Designing a minibinder for a DUF2141 domain-containing protein

The target is a DUF2141 domain-containing protein from Cytophagales.

Target sequence: MKTKYVFFGIVCLLAASRAIAQSTLEVTVKNIREAKGSVRIALFTNEQDFLKKAAHAKVVDATGKEIKVVFEGLTPGVYGVSVFHDANGNGTLDKNLMGMPTEGFAFGNNAMGMFGPPSFEKAQVTVGPGASSHVIDLKYM

Starting binder sequence: NEFFYYYLYTSLYHLRNFIRSLRRRLRRVRPGSRRARRIRRMLRRAERQMMWMQEQFQEYLQRQ

Predicted structure:
């Protein structure tokens, strides 16, 4: 009886420790033009992997003009952020639109490059111990 | 694959903004002027680039 309470107390302390030590990032995606399809948010841990291999990713429904997505279990550090809104979900472009994509996109800090995507450095956010948050506005063609 | 879309979208976004800027400038210059002809040449080049990029994107999607 008493030993079970001590063991249970230790497990609770370890679980609480892990929860306190874990960092979170809440990403708010604004300016979602249509409440349809899905929004993909990706986190990158370094420049080499930026826009090549995500360390974390979430895909959620575009339920409104603004959504919030929470990443848990993050190691404190810097994370490059990318966001993509696939409003149609089919992946097939209408030939009458001449292949012009109409999906929304954005990067951390609302960064834009001069001749392409921004650098990892310009698109990165700092995730400290505990809870962090970041707001991104989607851009459309 | 999905990250290729970021490169395509940002490039198209910048090119579209450049075209819009050229069209705004063209409206503010005298029709038929030397400056207007220069802007029209730049605009034709940019519009051909846009069409070419759109065609490459369609071909890429068809190979998926």

Nothing here is measured: all structures and effects on binding are a model's predictions.

Trial 1. Tyr7, on the binder's first helix, rests against target Leu51 and Pro117. What does the mutation p.Tyr7Lys do?

Result: Predicted affinity falls, and the model cannot place the variant reliably. A charged lysine probably suits these nonpolar neighbors less well than a ring does. The starting design remains the parent sequence.

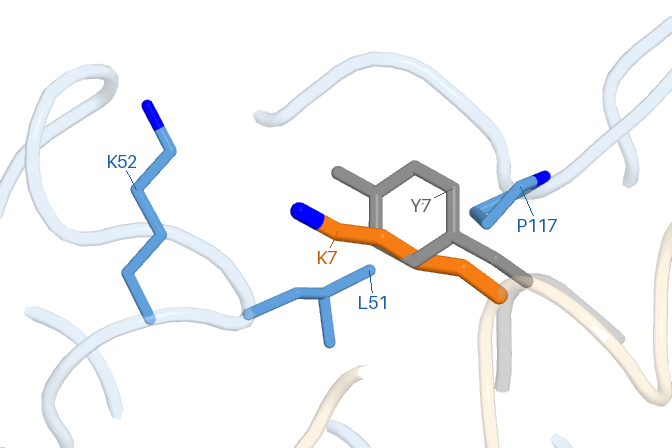
The p.Tyr7Lys site, with the old side chain in gray, the new one in orange, and target Leu51, Lys52 and Pro117 in blue. The close-ups each come from a single predicted structure, whose polar contacts are dashed; a bond that most other predictions lack is treated as absent in the text.

Trial 2. Binder Tyr9, in the same helix, contacts target Phe84, Pro101, Glu103 and Phe105, hydrogen bonding to Glu103. How does p.Tyr9Val fare?

Result: The mutation is computed to be favorable and enters the parent sequence. Val9 touches only target Phe105, so the contacts do not explain the gain. Perhaps a compact hydrophobic side chain lets the helix settle more comfortably.

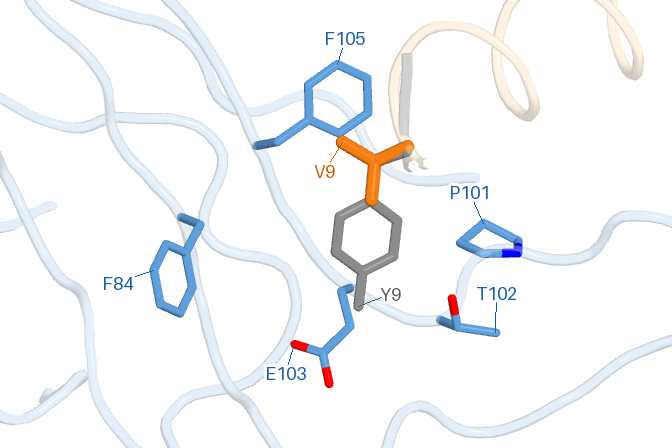
The mutation p.Tyr9Val among target Phe84, Pro101, Glu103 and Phe105.

Trial 3. Binder Glu2, in the opening loop, forms a salt bridge with target Arg40 and a backbone hydrogen bond with Leu51. Binder Leu61, on the second helix, meets target Leu93. What follows from p.Glu2Leu with p.Leu61Phe?

Result: By the model, this variant is less likely to bind, and its position is uncertain. Either the lost charge pairing or the bulkier ring could be responsible. Neither mutation is kept.

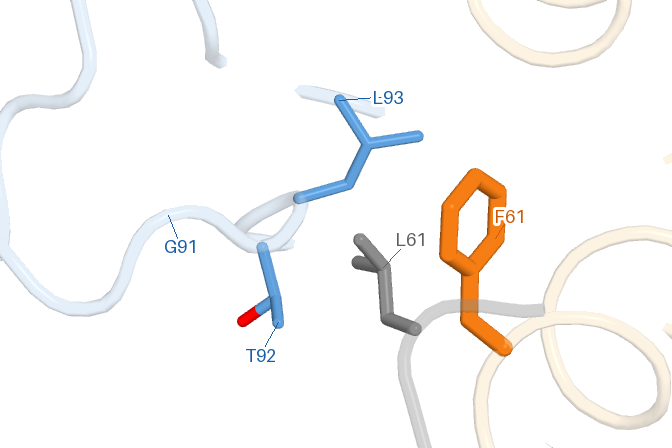
A view of p.Leu61Phe with target Gly91, Thr92 and Leu93.

Trial 4. On the binder's first helix, Tyr5 lies against target Phe84 and Leu93, and Tyr13 against target Phe105, Met112, Lys139 and Met141. What happens with p.Tyr5Lys and p.Tyr13Leu?

Result: Predicted affinity falls sharply, and no dependable complex emerges. Removing both rings plausibly uncovers hydrophobic target surface, though their shares cannot be separated. Both tyrosines stay.

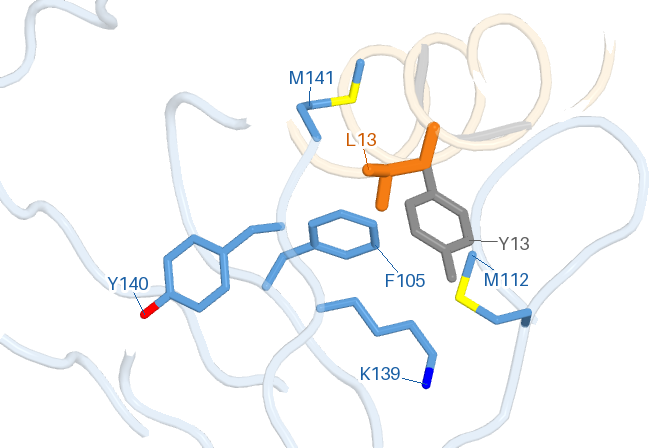
The mutation p.Tyr13Leu, overlaid on the parent's pose, near target Phe105, Met112, Lys139 and Met141.

Trial 5. Binder Phe3, early in the first helix, touches target Leu51, Lys52 and Pro117 and shares a backbone hydrogen bond with Leu51. Binder Tyr13 sits by target Phe105, Met112, Lys139 and Met141. How do p.Phe3Gly and p.Tyr13Trp compare?

Result: The pair is computed to be unfavorable and is dropped, with its binding mode unresolved. Glycine may cost packing and helix stability, while tryptophan may be too large.

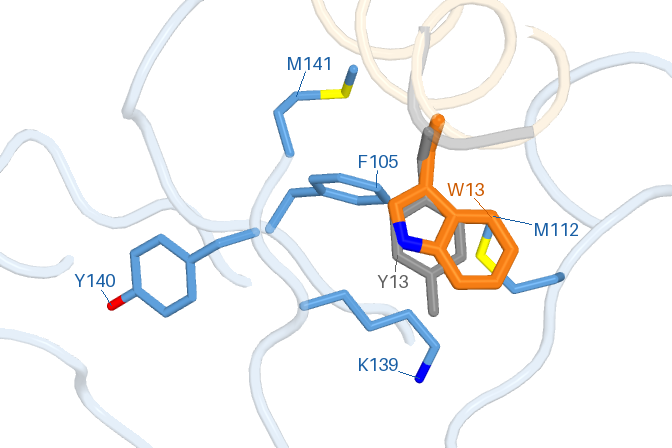
The p.Tyr13Trp site with target Phe105, Met112, Lys139 and Met141.

Trial 6. Binder Tyr13 still contacts target Phe105, Met112, Lys139 and Met141. What is the effect of p.Tyr13Asp alone?

Result: The design is far less likely to bind, by the model, which finds no convincing placement. This isolates position 13: a short, charged side chain apparently cannot replace a ring on this largely nonpolar patch, even with a target lysine nearby. Tyr13 is retained.

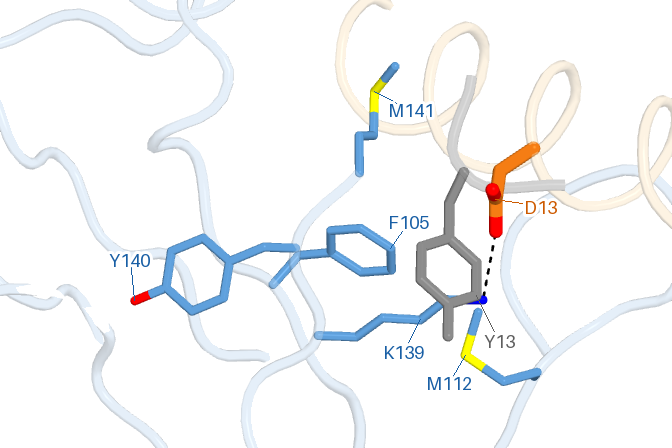
The mutation p.Tyr13Asp beside target Phe105, Met112, Lys139 and Met141.

Trial 7. Along the binder's first helix, Val9 meets target Phe105 and Leu12 meets target Met141. What comes of p.Val9Asn with p.Leu12Phe?

Result: Predicted affinity falls, so the parent sequence stands. The new contacts are uncertain, but a polar amide facing target Phe105 could be costly, as could crowding near Met141.

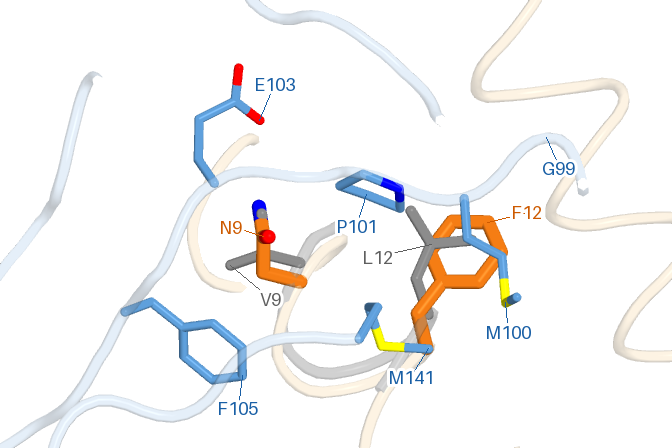
The mutations p.Val9Asn and p.Leu12Phe with target Pro101, Glu103, Phe105 and Met141.

Trial 8. What if binder Val9, which leans on target Phe105, changes by itself through p.Val9Gln?

Result: This is computed to be strongly unfavorable, leaving no trustworthy pose, and Val9 stays. Both amides tried here appear in poorer variants, and valine outperforms tyrosine, suggesting a preference for a small, nonpolar side chain.

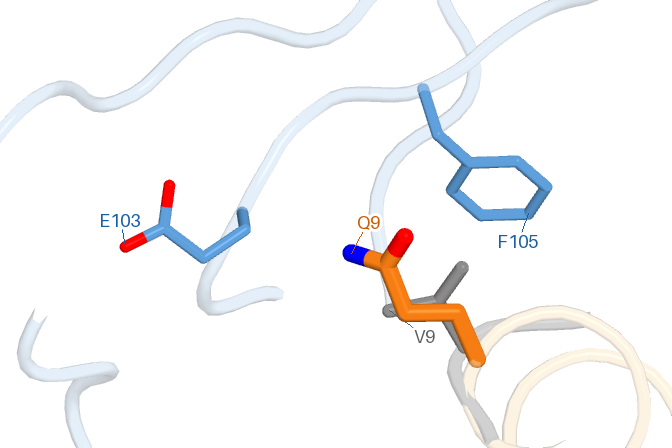
The mutation p.Val9Gln, superimposed on the parent's pose, with target Glu103 and Phe105.

Trial 9. Phe57, on the binder's second helix, only grazes target Leu93. Does p.Phe57Met matter?

Result: The model rates the variant less likely to bind and cannot settle where it sits. So faint a contact hardly explains the loss; the ring might help brace the binder's helices. Phe57 is kept.

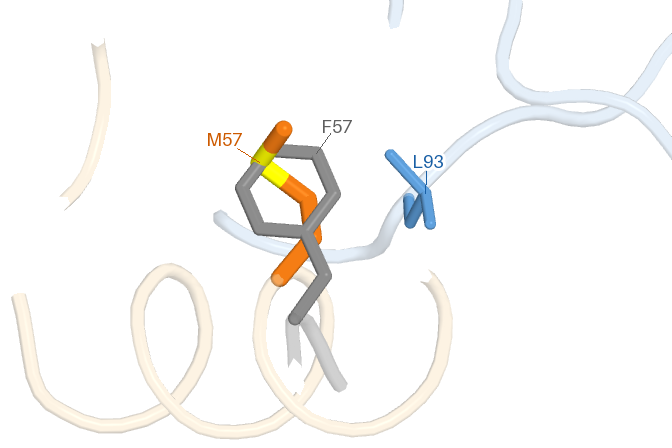
A view of p.Phe57Met with target Leu93.

Trial 10. Binder Tyr13 covers target Phe105, Met112, Lys139 and Met141. A turn along, binder Arg16 touches target Met141 and hydrogen bonds to the backbones of Tyr140 and Met141. What do p.Tyr13Val and p.Arg16Leu do together?

Result: Predicted affinity falls steeply, with no reliable bound arrangement, and both are discarded. The outcome fits a need for the ring at position 13, although losing arginine's hydrogen bonding may contribute.

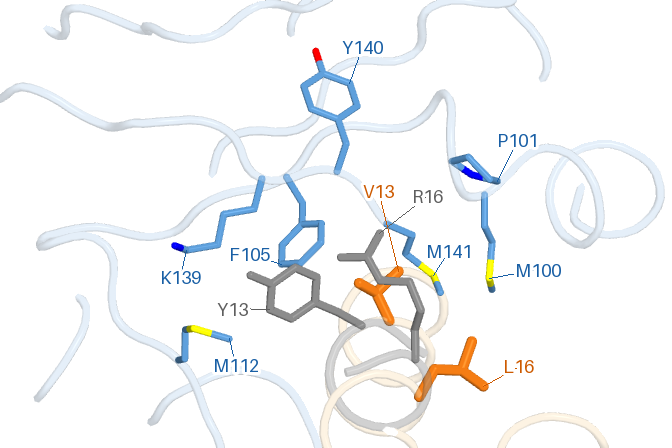
The mutations p.Tyr13Val and p.Arg16Leu near target Phe105, Met112, Tyr140 and Met141.

Trial 11. On the binder's second helix, Gln54 brushes target Lys95 and Leu97, while Phe57 lightly meets target Leu93. How does p.Gln54Gly with p.Phe57Gln fare?

Result: The combination is computed to be unfavorable and is not adopted. Its placement is doubtful, and the light original contacts explain little. Glycine may loosen the helix, or the ring at position 57 may again be missed.

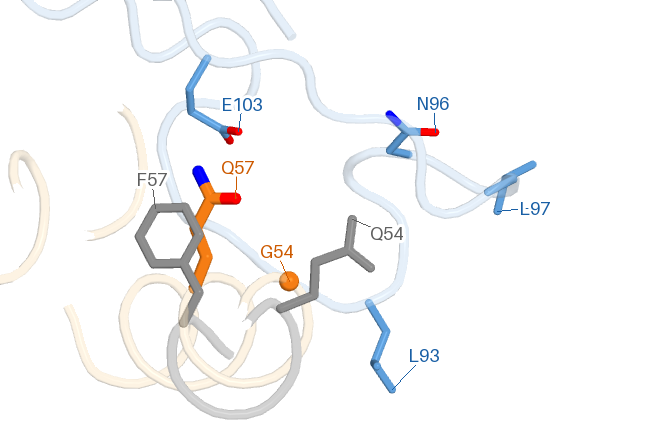
The mutations p.Gln54Gly and p.Phe57Gln with target Leu93, Asn96, Leu97 and Glu103.

Trial 12. Binder Leu61 rests on target Leu93 near the end of the second helix. What does p.Leu61Gly change?

Result: Predicted affinity is about the same. Gly61 makes no lasting target contact, and binder Arg16 loses its hydrogen bond to the backbone of target Tyr140, so both interactions seem dispensable here. The parent sequence keeps Leu61.

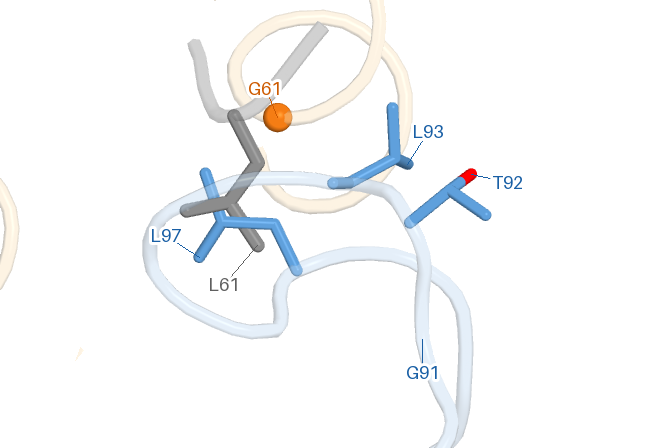
The p.Leu61Gly site with target Gly91, Thr92, Leu93 and Leu97.

Trial 13. In the first helix, binder Tyr6 contacts target Leu51, Ser82, Val83, Phe84 and Phe107, hydrogen bonding to Ser82. Binder His14 touches target Met112 and hydrogen bonds to the Gly113 backbone. What follows from p.Tyr6Leu and p.His14Ser?

Result: Predicted affinity rises, and both join the parent sequence. Leu6 lies against target Phe105 and Phe107, while Ser14 meets target Phe115 and hydrogen bonds to the Gly116 backbone. Binder Phe3 gains target Ala42, though binder Arg16 loses its bonds to the target backbone. Smaller side chains may seat the helix better, but neither mutation can be credited alone.

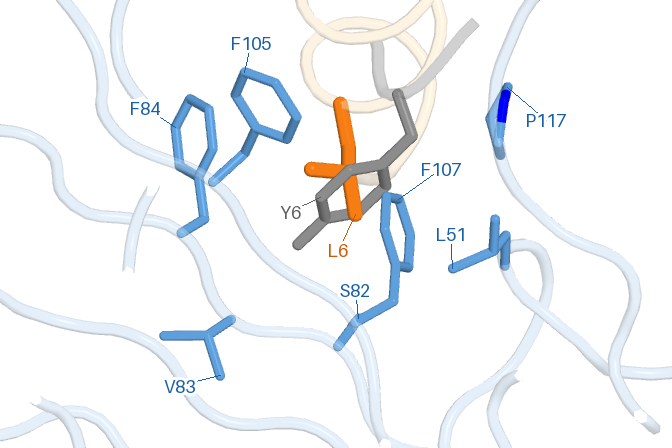
The mutation p.Tyr6Leu among target Leu51, Ser82, Phe84, Phe105 and Phe107.

Trial 14. Binder Phe3 now nestles among target Ala42, Phe44, Leu51 and Lys52, and binder Leu6 against target Phe105 and Phe107. What happens with p.Phe3Ser and p.Leu6Ile?

Result: Binding becomes less likely, by the model, and neither is kept. Ser3 only skims target Leu51 and Lys52, while Ile6 shifts to target Leu51, Phe84 and Pro117. Binder Tyr7 and Ser14 lose their packing with target Leu51 and Phe115, respectively. Vacating the ring's hydrophobic site is a plausible cause, though isoleucine's branching may also matter.

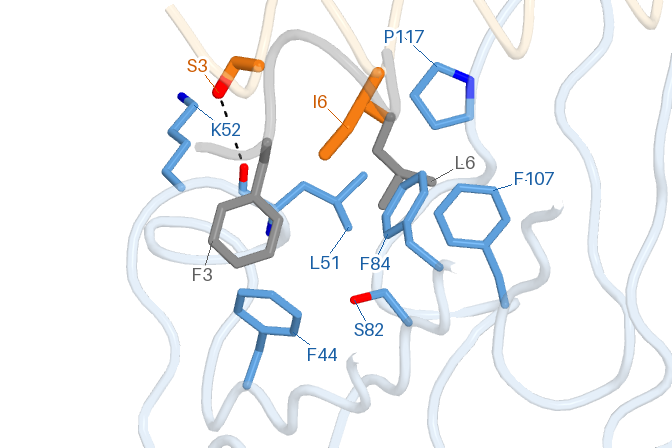
The mutations p.Phe3Ser and p.Leu6Ile with target Phe44, Leu51, Lys52, Phe84 and Pro117.

Trial 15. Leu15 and Phe18, on the binder's first helix, have no consistent contact with the target. What is the effect of p.Leu15Thr with p.Phe18Ser?

Result: The pair is computed to be favorable and is carried forward. Both new residues touch target Phe115, and Ser18 hydrogen bonds to the backbone of target Met114. Binder Ser14 gains target Met112 and binder Phe57 gains target Lys95 and Met100, while binder Tyr7 leaves target Leu51. Small hydroxyl-bearing side chains probably let the target's Phe115 loop approach while offering its backbone a partner.

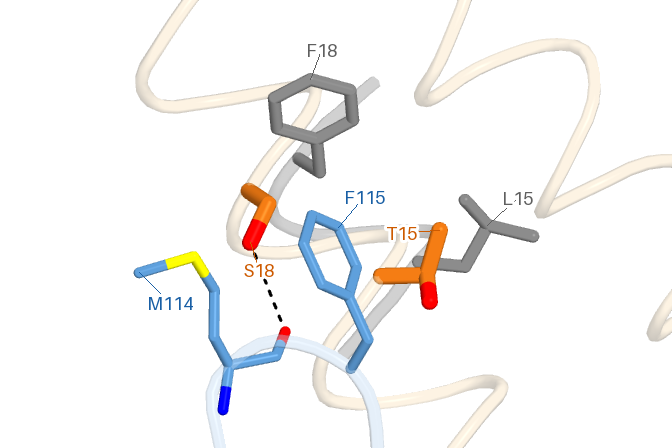
The mutations p.Leu15Thr and p.Phe18Ser beside target Met114 and Phe115.

Trial 16. In the binder's first helix, Phe4 has no regular target partner, whereas Thr10 contacts target Phe105, Phe107, Met112, Gly116 and Pro117. How do p.Phe4Tyr and p.Thr10Ala fare?

Result: The design is more likely to bind, by the model, and becomes the parent sequence. Tyr4 still lacks a stable contact, Ala10 touches target Phe107 and Pro117, and binder Glu2 loses its salt bridge to target Arg40. The contacts alone do not explain the gain. Alanine may favor the helix and avoid burying a hydroxyl, but its effect is not isolated.

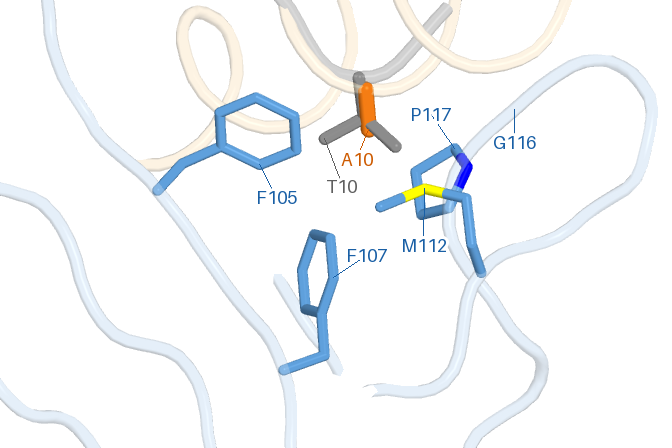
The p.Thr10Ala site with target Phe105, Phe107, Met112, Gly116 and Pro117.

The best design comes from trial 16 and combines p.Phe4Tyr, p.Tyr6Leu, p.Tyr9Val, p.Thr10Ala, p.His14Ser, p.Leu15Thr and p.Phe18Ser. It is predicted to be far more likely to bind than the start, with a confidently modelled interface.

Final binder sequence: NEFYYLYLVASLYSTRNSIRSLRRRLRRVRPGSRRARRIRRMLRRAERQMMWMQEQFQEYLQRQ

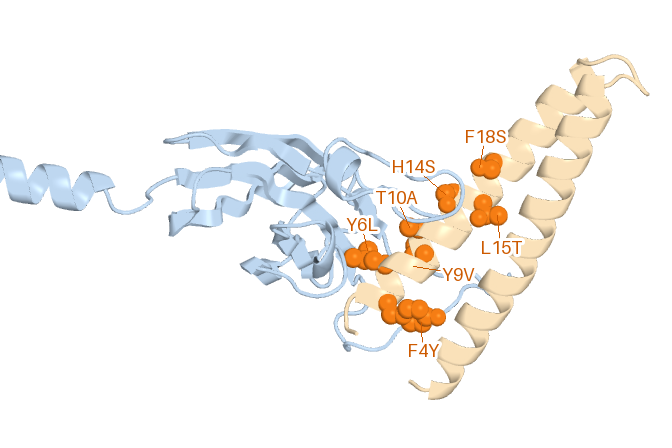
The whole final complex, with the target pale blue, the binder pale orange, and side chains that differ from the start as orange spheres.

The predictions favor a binder whose first helix presents a closely fitting hydrophobic face. They favor rings at Phe3, against target Ala42, Phe44 and Leu51; at Tyr7, against target Pro117; and especially at Tyr13, against target Phe105, Met112 and Met141. Binder Tyr5 may serve similarly by target Phe84, although it, like Phe3, is only changed in combination. On the second helix, phenylalanine is preferred at position 57, where it ends up against target Lys95, Met100 and Pro101.

Between the first helix's rings, the predictions favor smaller nonpolar residues: Leu6, Val9 and Ala10. Facing the target loop from Met114 to Gly116, they favor small hydroxyl-bearing ones: Ser14, Thr15 and Ser18. Of these, only Val9 is tested alone. The modelled outcomes argue against lysine at position 7, amides at 9, aspartate at 13 and stripping away the anchoring rings, and they suggest that a good fit matters more than keeping every contact.